The target is the ribonuclease VapC: MVKPLFDTNVLVDYLNAVPEARTELQRYTEKAISIITWMEVMVGVNQDLEAATRSFLSGFDLIGVDERIAERAVSLRRNHRIKLPDAIIRATAQVHAMLLVTRNIRDFPAGDPGIRAPYKL

The starting nanobody is: QLQLQESGPGLVKPSETLSLTCTVSGGSVGGIFAIWGWIRQPPGKGLEWIGHIIASGKTRYNPSLENRVTISVDTSKNQFSLKLSSVTAADTAVYYCARLRFTNLEISHRGQGTLVTVSS

In silico complex, binder last:
């Protein structure tokens, strides 16, 4: 089974009790996030939920931005005109041969076999 | 589908305690990331946040009300509740229970509201 890298919107959906997000996260035993996703979740966290949120995020392999990811993200931003945070997330999945799981298919080309969009809201 | 419904007396005498219950269906009141809130709208005024509670039992209250308000959760009945003591006519309002968004405390789901009138 290909290891998933989850986009920020799926994690936020889970934290907001969207049942489809819970189902999607439960599909996989090993899963990853970009440092960008970690930062986006933590910026918005309610202070009373910070410890629980850190515990939830610790269940993911956390992938930082190295030179390979940075170079790929620059290429993706230039070629597809996607926002740089999304380009970094997609580049992270590509460099690590992971399945990018996202709700927001509009940020990514349709029909890409490396992208899974498991539900709409 | 998550649904919230307020219940409790619509008329409360001055100096007494206003007591409301919110019944949650289509979800668990005990969800670790859930934030359950009480909000009110006095006649002719905007919404006023009263307070909220999370599954651990930790509460946060509007400072203007904090010495009179208690919010609690009962996981066995899948409910959370509001008690507001020492009420006056200024506490007359439509009261709403709500689930608040994890990231910014905006209302994600709200009950229909219940009018509580404080009157002799």
């Amino acid at each position: 089974m290909v290891k998933p890298l989850f986009d920020t919107n799926v994690l936020v959906d889970y934290l907001n009790a969207v049942p489809e997000a819970r189902t999607e996260l439960q599909r996989y035993t090993e899963k990853a996030i970009s440092i960008i996703t970690w930062m986006e979740v933590m910026v918005g966290v309610n202070q009373d939920l910070e410890a629980a949120t850190r515990s939830f995020l610790s269940g993911f392999d956390l992938i930082g931005v190295d030179e390979r990811i940075a170079e790929r993200a620059v290429s993706l931003r230039r070629n597809h005109r996607i926002k740089l945070p999304d380009a970094i997330i997609r580049a992270t999945a590509q460099v690590h041969a992971m399945l990018l799981v996202t709700r927001n298919i509009r940020d990514f080309p349709a029909g890409d076999p490396g992208i899974r969009a498991p539900y709409k809201l | 589908q998550l649904q919230l419904q307020e219940s409790g007396p619509g008329l409360v005498k001055p100096s007494e305690t206003l007591s409301l219950t919110c019944t949650v269906s289509g979800g668990s009141v005990g969800g670790i990331f859930a934030i359950w809130g009480w909000i009110r709208q006095p006649p002719g005024k905007g919404l006023e946040w009263i307070g909220h509670i999370i599954a651990s039992g930790k509460t946060r209250y509007n400072p203007s009300l904090e010495n009179r308000v208690t919010i609690s959760v009962d996981t066995s009945k899948n409910q959370f509740s509001l008690k507001l003591s020492s009420v006056t006519a200024a506490d007359t309002a439509v009261y709403y229970c709500a689930r608040l968004r994890f990231t910014n405390l905006e209302i994600s789901h709200r009950g229909q509201g219940t009018l509580v009138t404080v009157s002799s």

Every structure and every effect on binding here is a computed prediction, and none is measured.

## Round 1: F33Y

F33Y adds a hydroxyl to the binder's Phe33 (numbered sequentially along the chain), a CDR1 residue resting on target Leu15, Ala52 and Phe56. The variant should bind about as well as the starting design, which stays in place. Tyr33 keeps those contacts and also reaches target Tyr14, so the shared ring probably does most of the work.

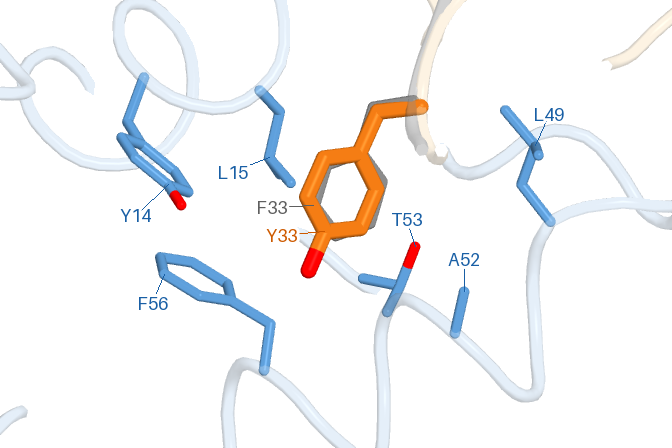
F33Y, with the old side chain gray, the new one orange, and target residues including Tyr14, Leu15, Ala52 and Phe56 blue. The close-ups each come from a single predicted structure, whose polar contacts are dashed; the description keeps to bonds found in a majority of the models.

## Round 2: R101L

R101L removes the charge of Arg101 in CDR3, which only grazes target Asn16. All told, the variant is predicted to bind no differently, and it is set aside. Leucine sits more fully against Asn16, apparently to little effect here.

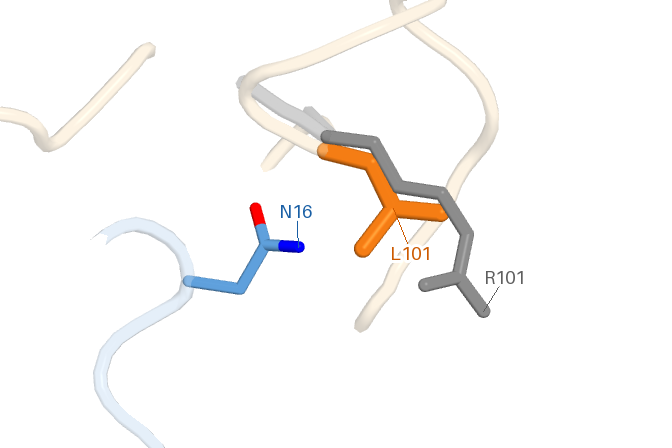
R101L beside target Asn16.

## Round 3: I32L

I32L reshapes Ile32 in CDR1, which brushes target Leu49 and Ala52. With this change, predicted affinity holds, and the starting design remains. Leu32 settles against Ala52, but trading similar hydrophobic side chains at a marginal contact seems to matter little.

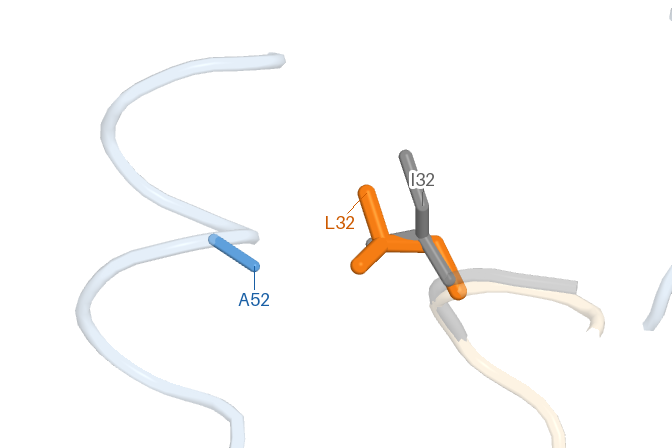
I32L beside target Ala52.

## Round 4: F33Y/R101L

F33Y/R101L alters both the ring on target Leu15, Ala52 and Phe56 and the arginine near target Asn16. The pair should bind much like the starting design and is not kept. Tyr33 contacts Leu15 and Ala52, while Leu101 only skims Asn16. The two changes show no sign of helping each other.

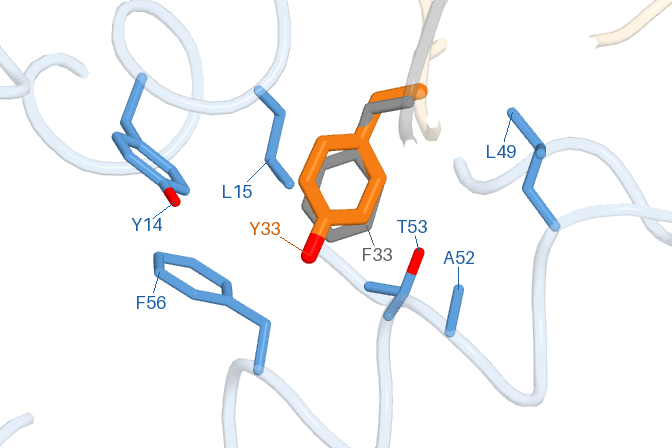
F33Y from this pair, with target Leu15, Ala52, Phe56 and their neighbours.

## Round 5: L105G

L105G removes the side chain of Leu105 in CDR3, which lightly touches target Asn46. Overall, modelled binding is about the same, and the change is dropped. Gly105 has no lasting target contact, while binder Arg99 gains a hydrogen bond to the backbone of target Leu15. The leucine appears dispensable.

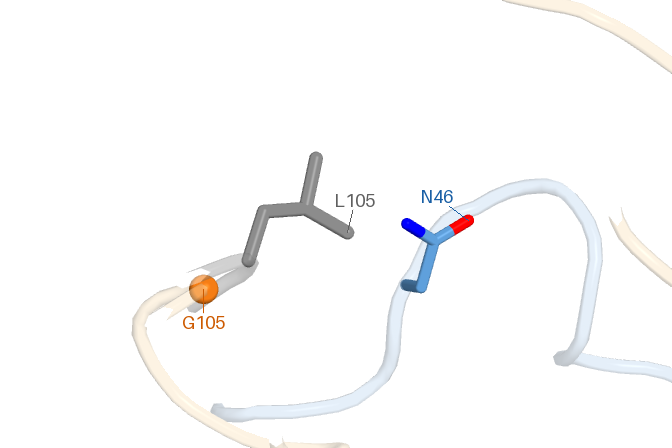
L105G near target Asn46.

## Round 6: F33Y/T103N

F33Y/T103N combines the ring change over target Leu15, Ala52 and Phe56 with a replacement for CDR3's Thr103, which just reaches target Gly44. As a result, predicted affinity increases, and this becomes the best design so far.

Tyr33 adds target Tyr14 to its contacts, and Asn103 lies against Gly44. Since F33Y alone is neutral, the gain points to Asn103, at least alongside Tyr33. Its longer side chain may fit the exposed backbone around the glycine better.

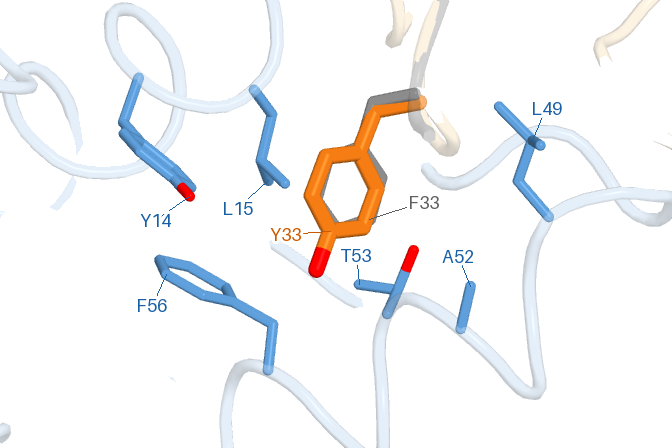
F33Y from this pair, among target Tyr14, Leu15, Ala52 and Phe56.

## Round 7: I54T

I54T puts a smaller, polar residue in place of Ile54 in CDR2, which leans on target Asp48 and Leu49. The variant should bind less tightly than the best design so far, so Ile54 stays.

Thr54 retains only Leu49. Binder Phe102 also shifts, giving up target Leu49 and Thr53 for Val12 and a backbone hydrogen bond with Asn46. Lost hydrophobic bulk at position 54 is the likely cost.

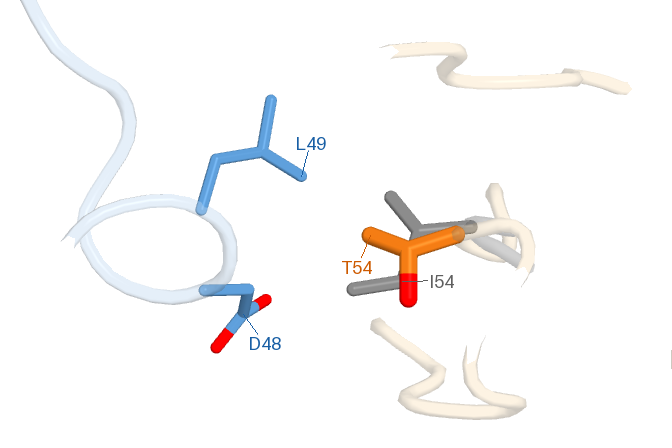
I54T with target Asp48 and Leu49.

## Round 8: F102Y

F102Y adds a hydroxyl to Phe102 in CDR3, which contacts target Leu15, Val45, Leu49 and Thr53 and hydrogen-bonds to Asn16 through its own backbone. On balance, the variant is predicted to bind no differently and is not adopted.

Tyr102 trades Leu49 and Thr53 for target Val12 and Val41, and adds hydrogen bonds to the backbones of Val41 and Asn46. Binder Arg99 gains one to the Asn16 backbone. Gains and losses may cancel.

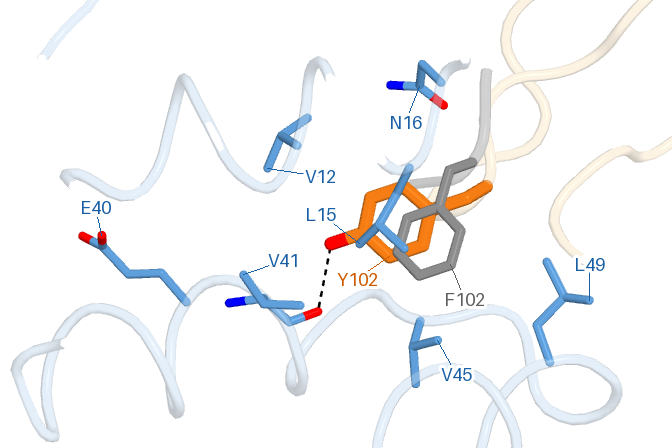
F102Y amid target Val12, Leu15, Asn16, Val41, Val45 and Leu49.

## Round 9: Y33I

Y33I swaps the binder's ring on target Tyr14, Leu15, Ala52 and Phe56 for a branched aliphatic side chain. Computed affinity falls sharply, and Tyr33 is retained. No reliable bound arrangement emerges, so new contacts cannot be assigned. Isoleucine probably cannot cover this patch as a flat ring does.

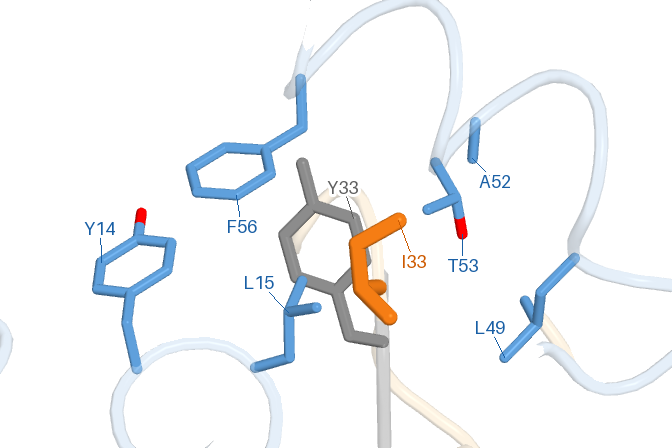
Y33I with target Tyr14, Leu15, Ala52 and Phe56.

## Round 10: I54L

I54L moves the branch point of binder Ile54, the residue against target Asp48 and Leu49. The variant should match the best design so far in binding, and does not replace it. Leu54 keeps both contacts, although binder Tyr33 loses target Phe56 and binder Arg101 loses target Asn16. Taken with I54T, this suggests that size and hydrophobicity count for more than exact shape.

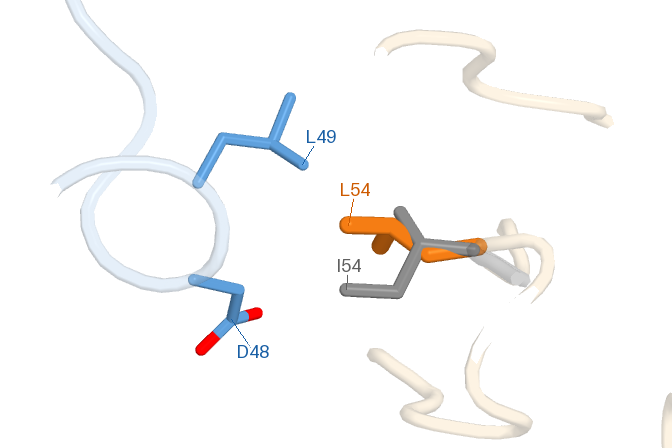
I54L with target Asp48 and Leu49.

## Round 11: Y33L

Y33L places leucine where binder Tyr33 meets target Tyr14, Leu15, Ala52 and Phe56. All told, the variant is predicted to bind far more weakly and is discarded. Its position on the target is uncertain. Leucine fares like isoleucine, which implicates the missing ring more than the branching.

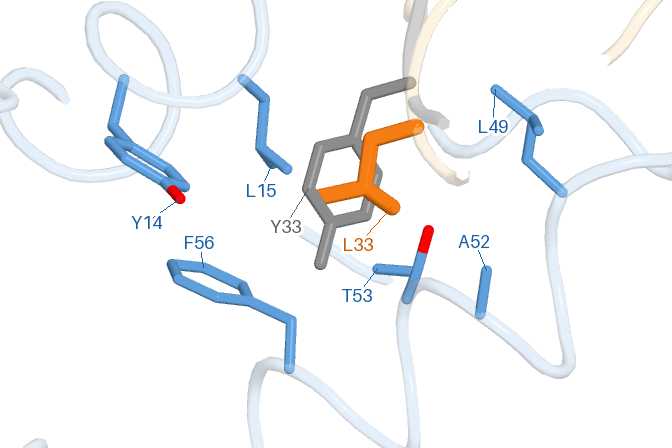
Y33L with target Tyr14, Leu15, Ala52 and Phe56.

## Round 12: N103Y

N103Y enlarges binder Asn103, which lies on target Gly44. As a result, expected affinity decreases, and Asn103 stays. Tyr103 still touches Gly44, but binder Arg101 comes away from target Asn16, and binder Phe102 from target Leu49. The bulky ring may displace its CDR3 neighbours.

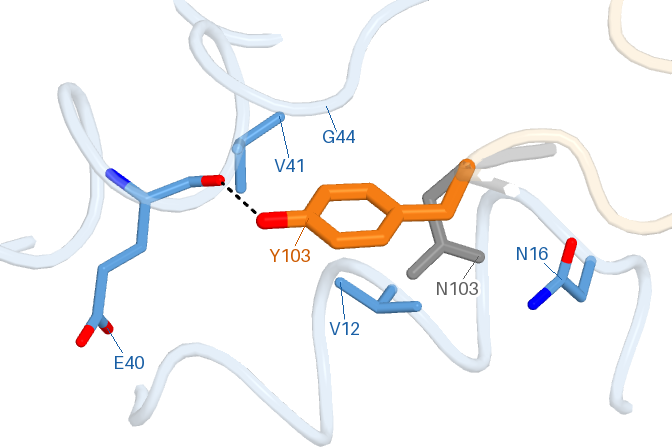
N103Y near target Val12, Asn16, Val41 and Gly44.

## Round 13: R99G/N103D

R99G/N103D removes CDR3's Arg99 side chain, which contacts target Asn16 and Ala17 and hydrogen-bonds to the Leu15 backbone. It also gives binder position 103, on target Gly44, a negative charge. The variant should bind less tightly than the best design so far and is left behind.

The complex is too uncertain to interpret. Losing the arginine's contacts, loosening the loop or burying a charge could each contribute, and this round cannot separate them.

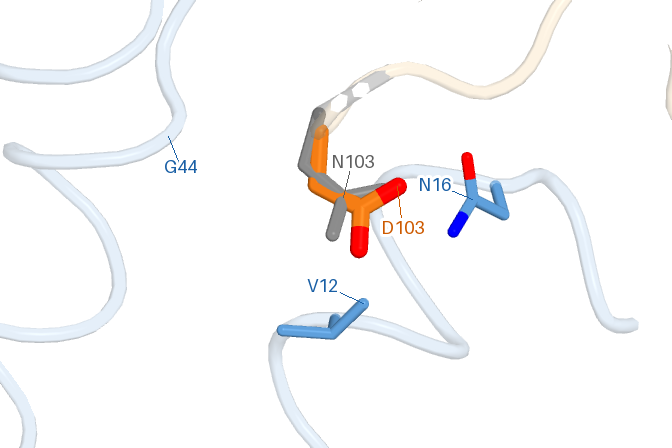
N103D from this pair, with target Val12, Asn16 and Gly44.

## Round 14: Y33M

Y33M substitutes a long, flexible side chain for the binder's ring on target Tyr14, Leu15, Ala52 and Phe56. Overall, modelled binding is much weaker, so tyrosine remains. No trustworthy placement results. Methionine is hydrophobic like isoleucine and leucine, strengthening the inference that this patch needs an aromatic face.

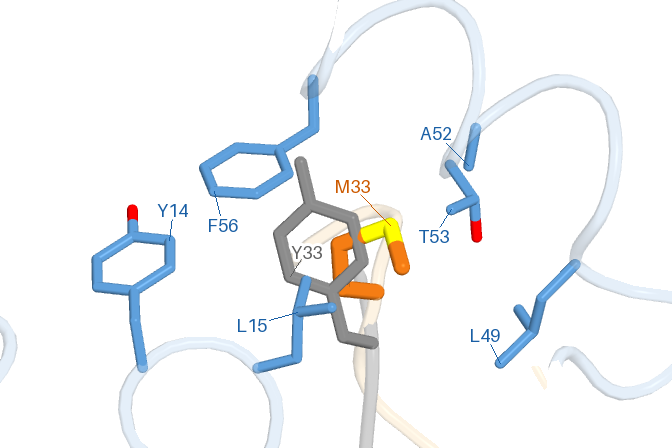
Y33M with target Tyr14, Leu15, Ala52 and Phe56.

## Round 15: R60A/L100S

R60A/L100S replaces Arg60 in CDR2, which forms a salt bridge with target Asp48, and Leu100 in CDR3, which has no consistent target contact. Predicted affinity drops steeply, and neither change is kept. The binder cannot be placed with confidence. The lost salt bridge is a plausible cause, but Leu100 may also support the shape of its loop.

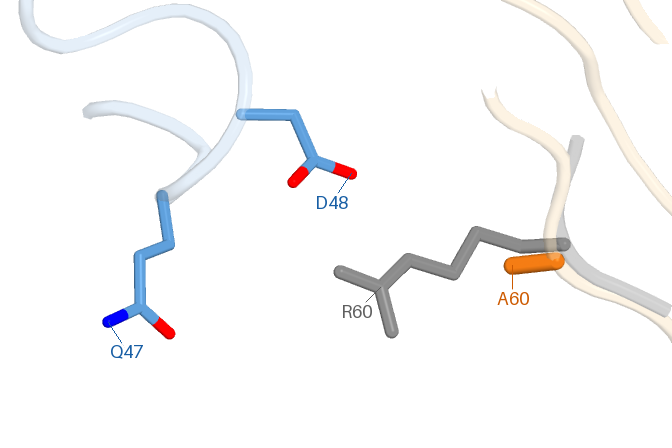
R60A from this pair, with target Gln47 and Asp48.

## Round 16: F102V

F102V shrinks binder Phe102, whose ring touches target Leu15, Val45, Leu49 and Thr53 and whose backbone bonds to Asn16. The variant should bind far more tightly than the best design so far, and takes its place.

Val102 loses only Thr53, now also rests on Asn16, and adds a backbone-to-backbone hydrogen bond with target Asn46. Binder Asn103 gains contact with target Val12 and a hydrogen bond to Asn16. The compact side chain probably lets CDR3 seat more closely than either ring allows. The Asn46 bond alone seems insufficient, because Tyr102 makes it too.

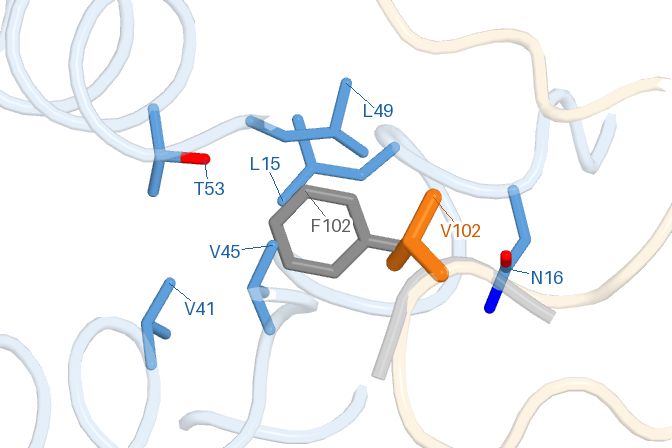
F102V amid target Leu15, Asn16, Val45, Leu49 and Thr53.

## Round 17: R101L

R101L again replaces binder Arg101, which now neighbours Val102 and lies against target Asn16. All told, the variant is predicted to bind more strongly and is carried forward. Leu101 touches the same Asn16, so the contacts do not explain the gain. Its neutral showing in rounds 2 and 4 suggests that the benefit depends on the altered CDR3 around it.

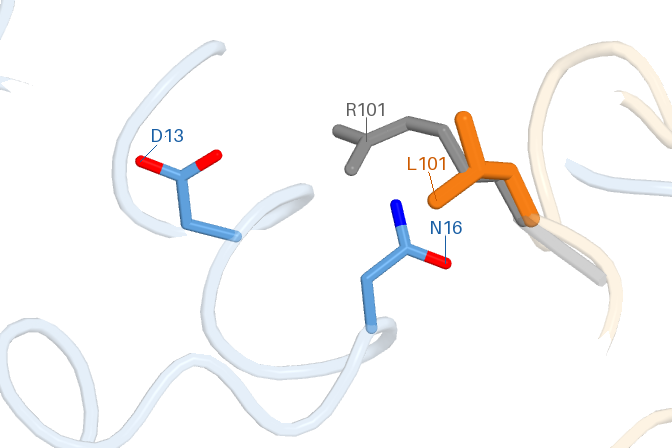
R101L with target Asp13 and Asn16.

## The final design

The best design overall carries F33Y/R101L/F102V/T103N. It has a confidently modelled interface and is predicted to bind far more tightly than the starting design.

Its sequence is: QLQLQESGPGLVKPSETLSLTCTVSGGSVGGIYAIWGWIRQPPGKGLEWIGHIIASGKTRYNPSLENRVTISVDTSKNQFSLKLSSVTAADTAVYYCARLLVNNLEISHRGQGTLVTVSS

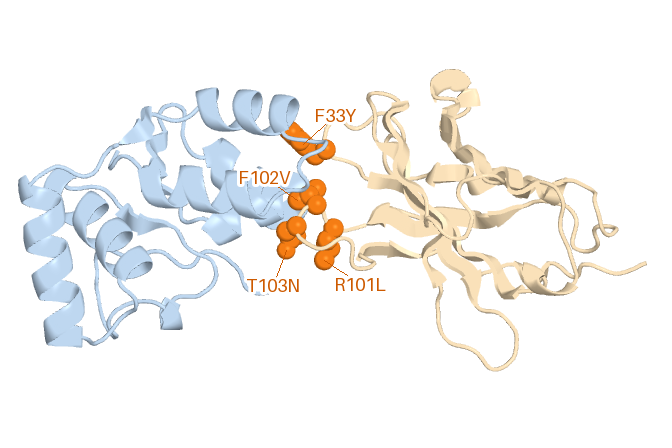
The final complex, with the target pale blue, the binder pale orange and the side chains that differ from the start as orange spheres.

## What VapC wants from a binder

The predictions favor an aromatic ring, phenylalanine or tyrosine, at binder position 33, over target Leu15, Ala52 and Phe56. In CDR3 they favor a compact valine at 102 against target Leu15, Val45 and Leu49, with its backbone bonded to Asn16 and Asn46. Asparagine at 103 supplies another hydrogen bond to target Asn16, and with those two in place, leucine is preferred to arginine at 101.

Target Asp48 and Leu49 suit isoleucine or leucine at binder position 54. The favored design also keeps binder Arg60 paired with Asp48, Lys58 against Asp48, Ile35 on target Asn46 and Leu49, and Arg99 in CDR3, though none of these binder residues is tested alone.

The predictions weigh most heavily against non-aromatic side chains at 33 and the R60A/L100S pair. They also disfavor a small polar threonine at 54, a bulky tyrosine at 103 and the R99G/N103D pair.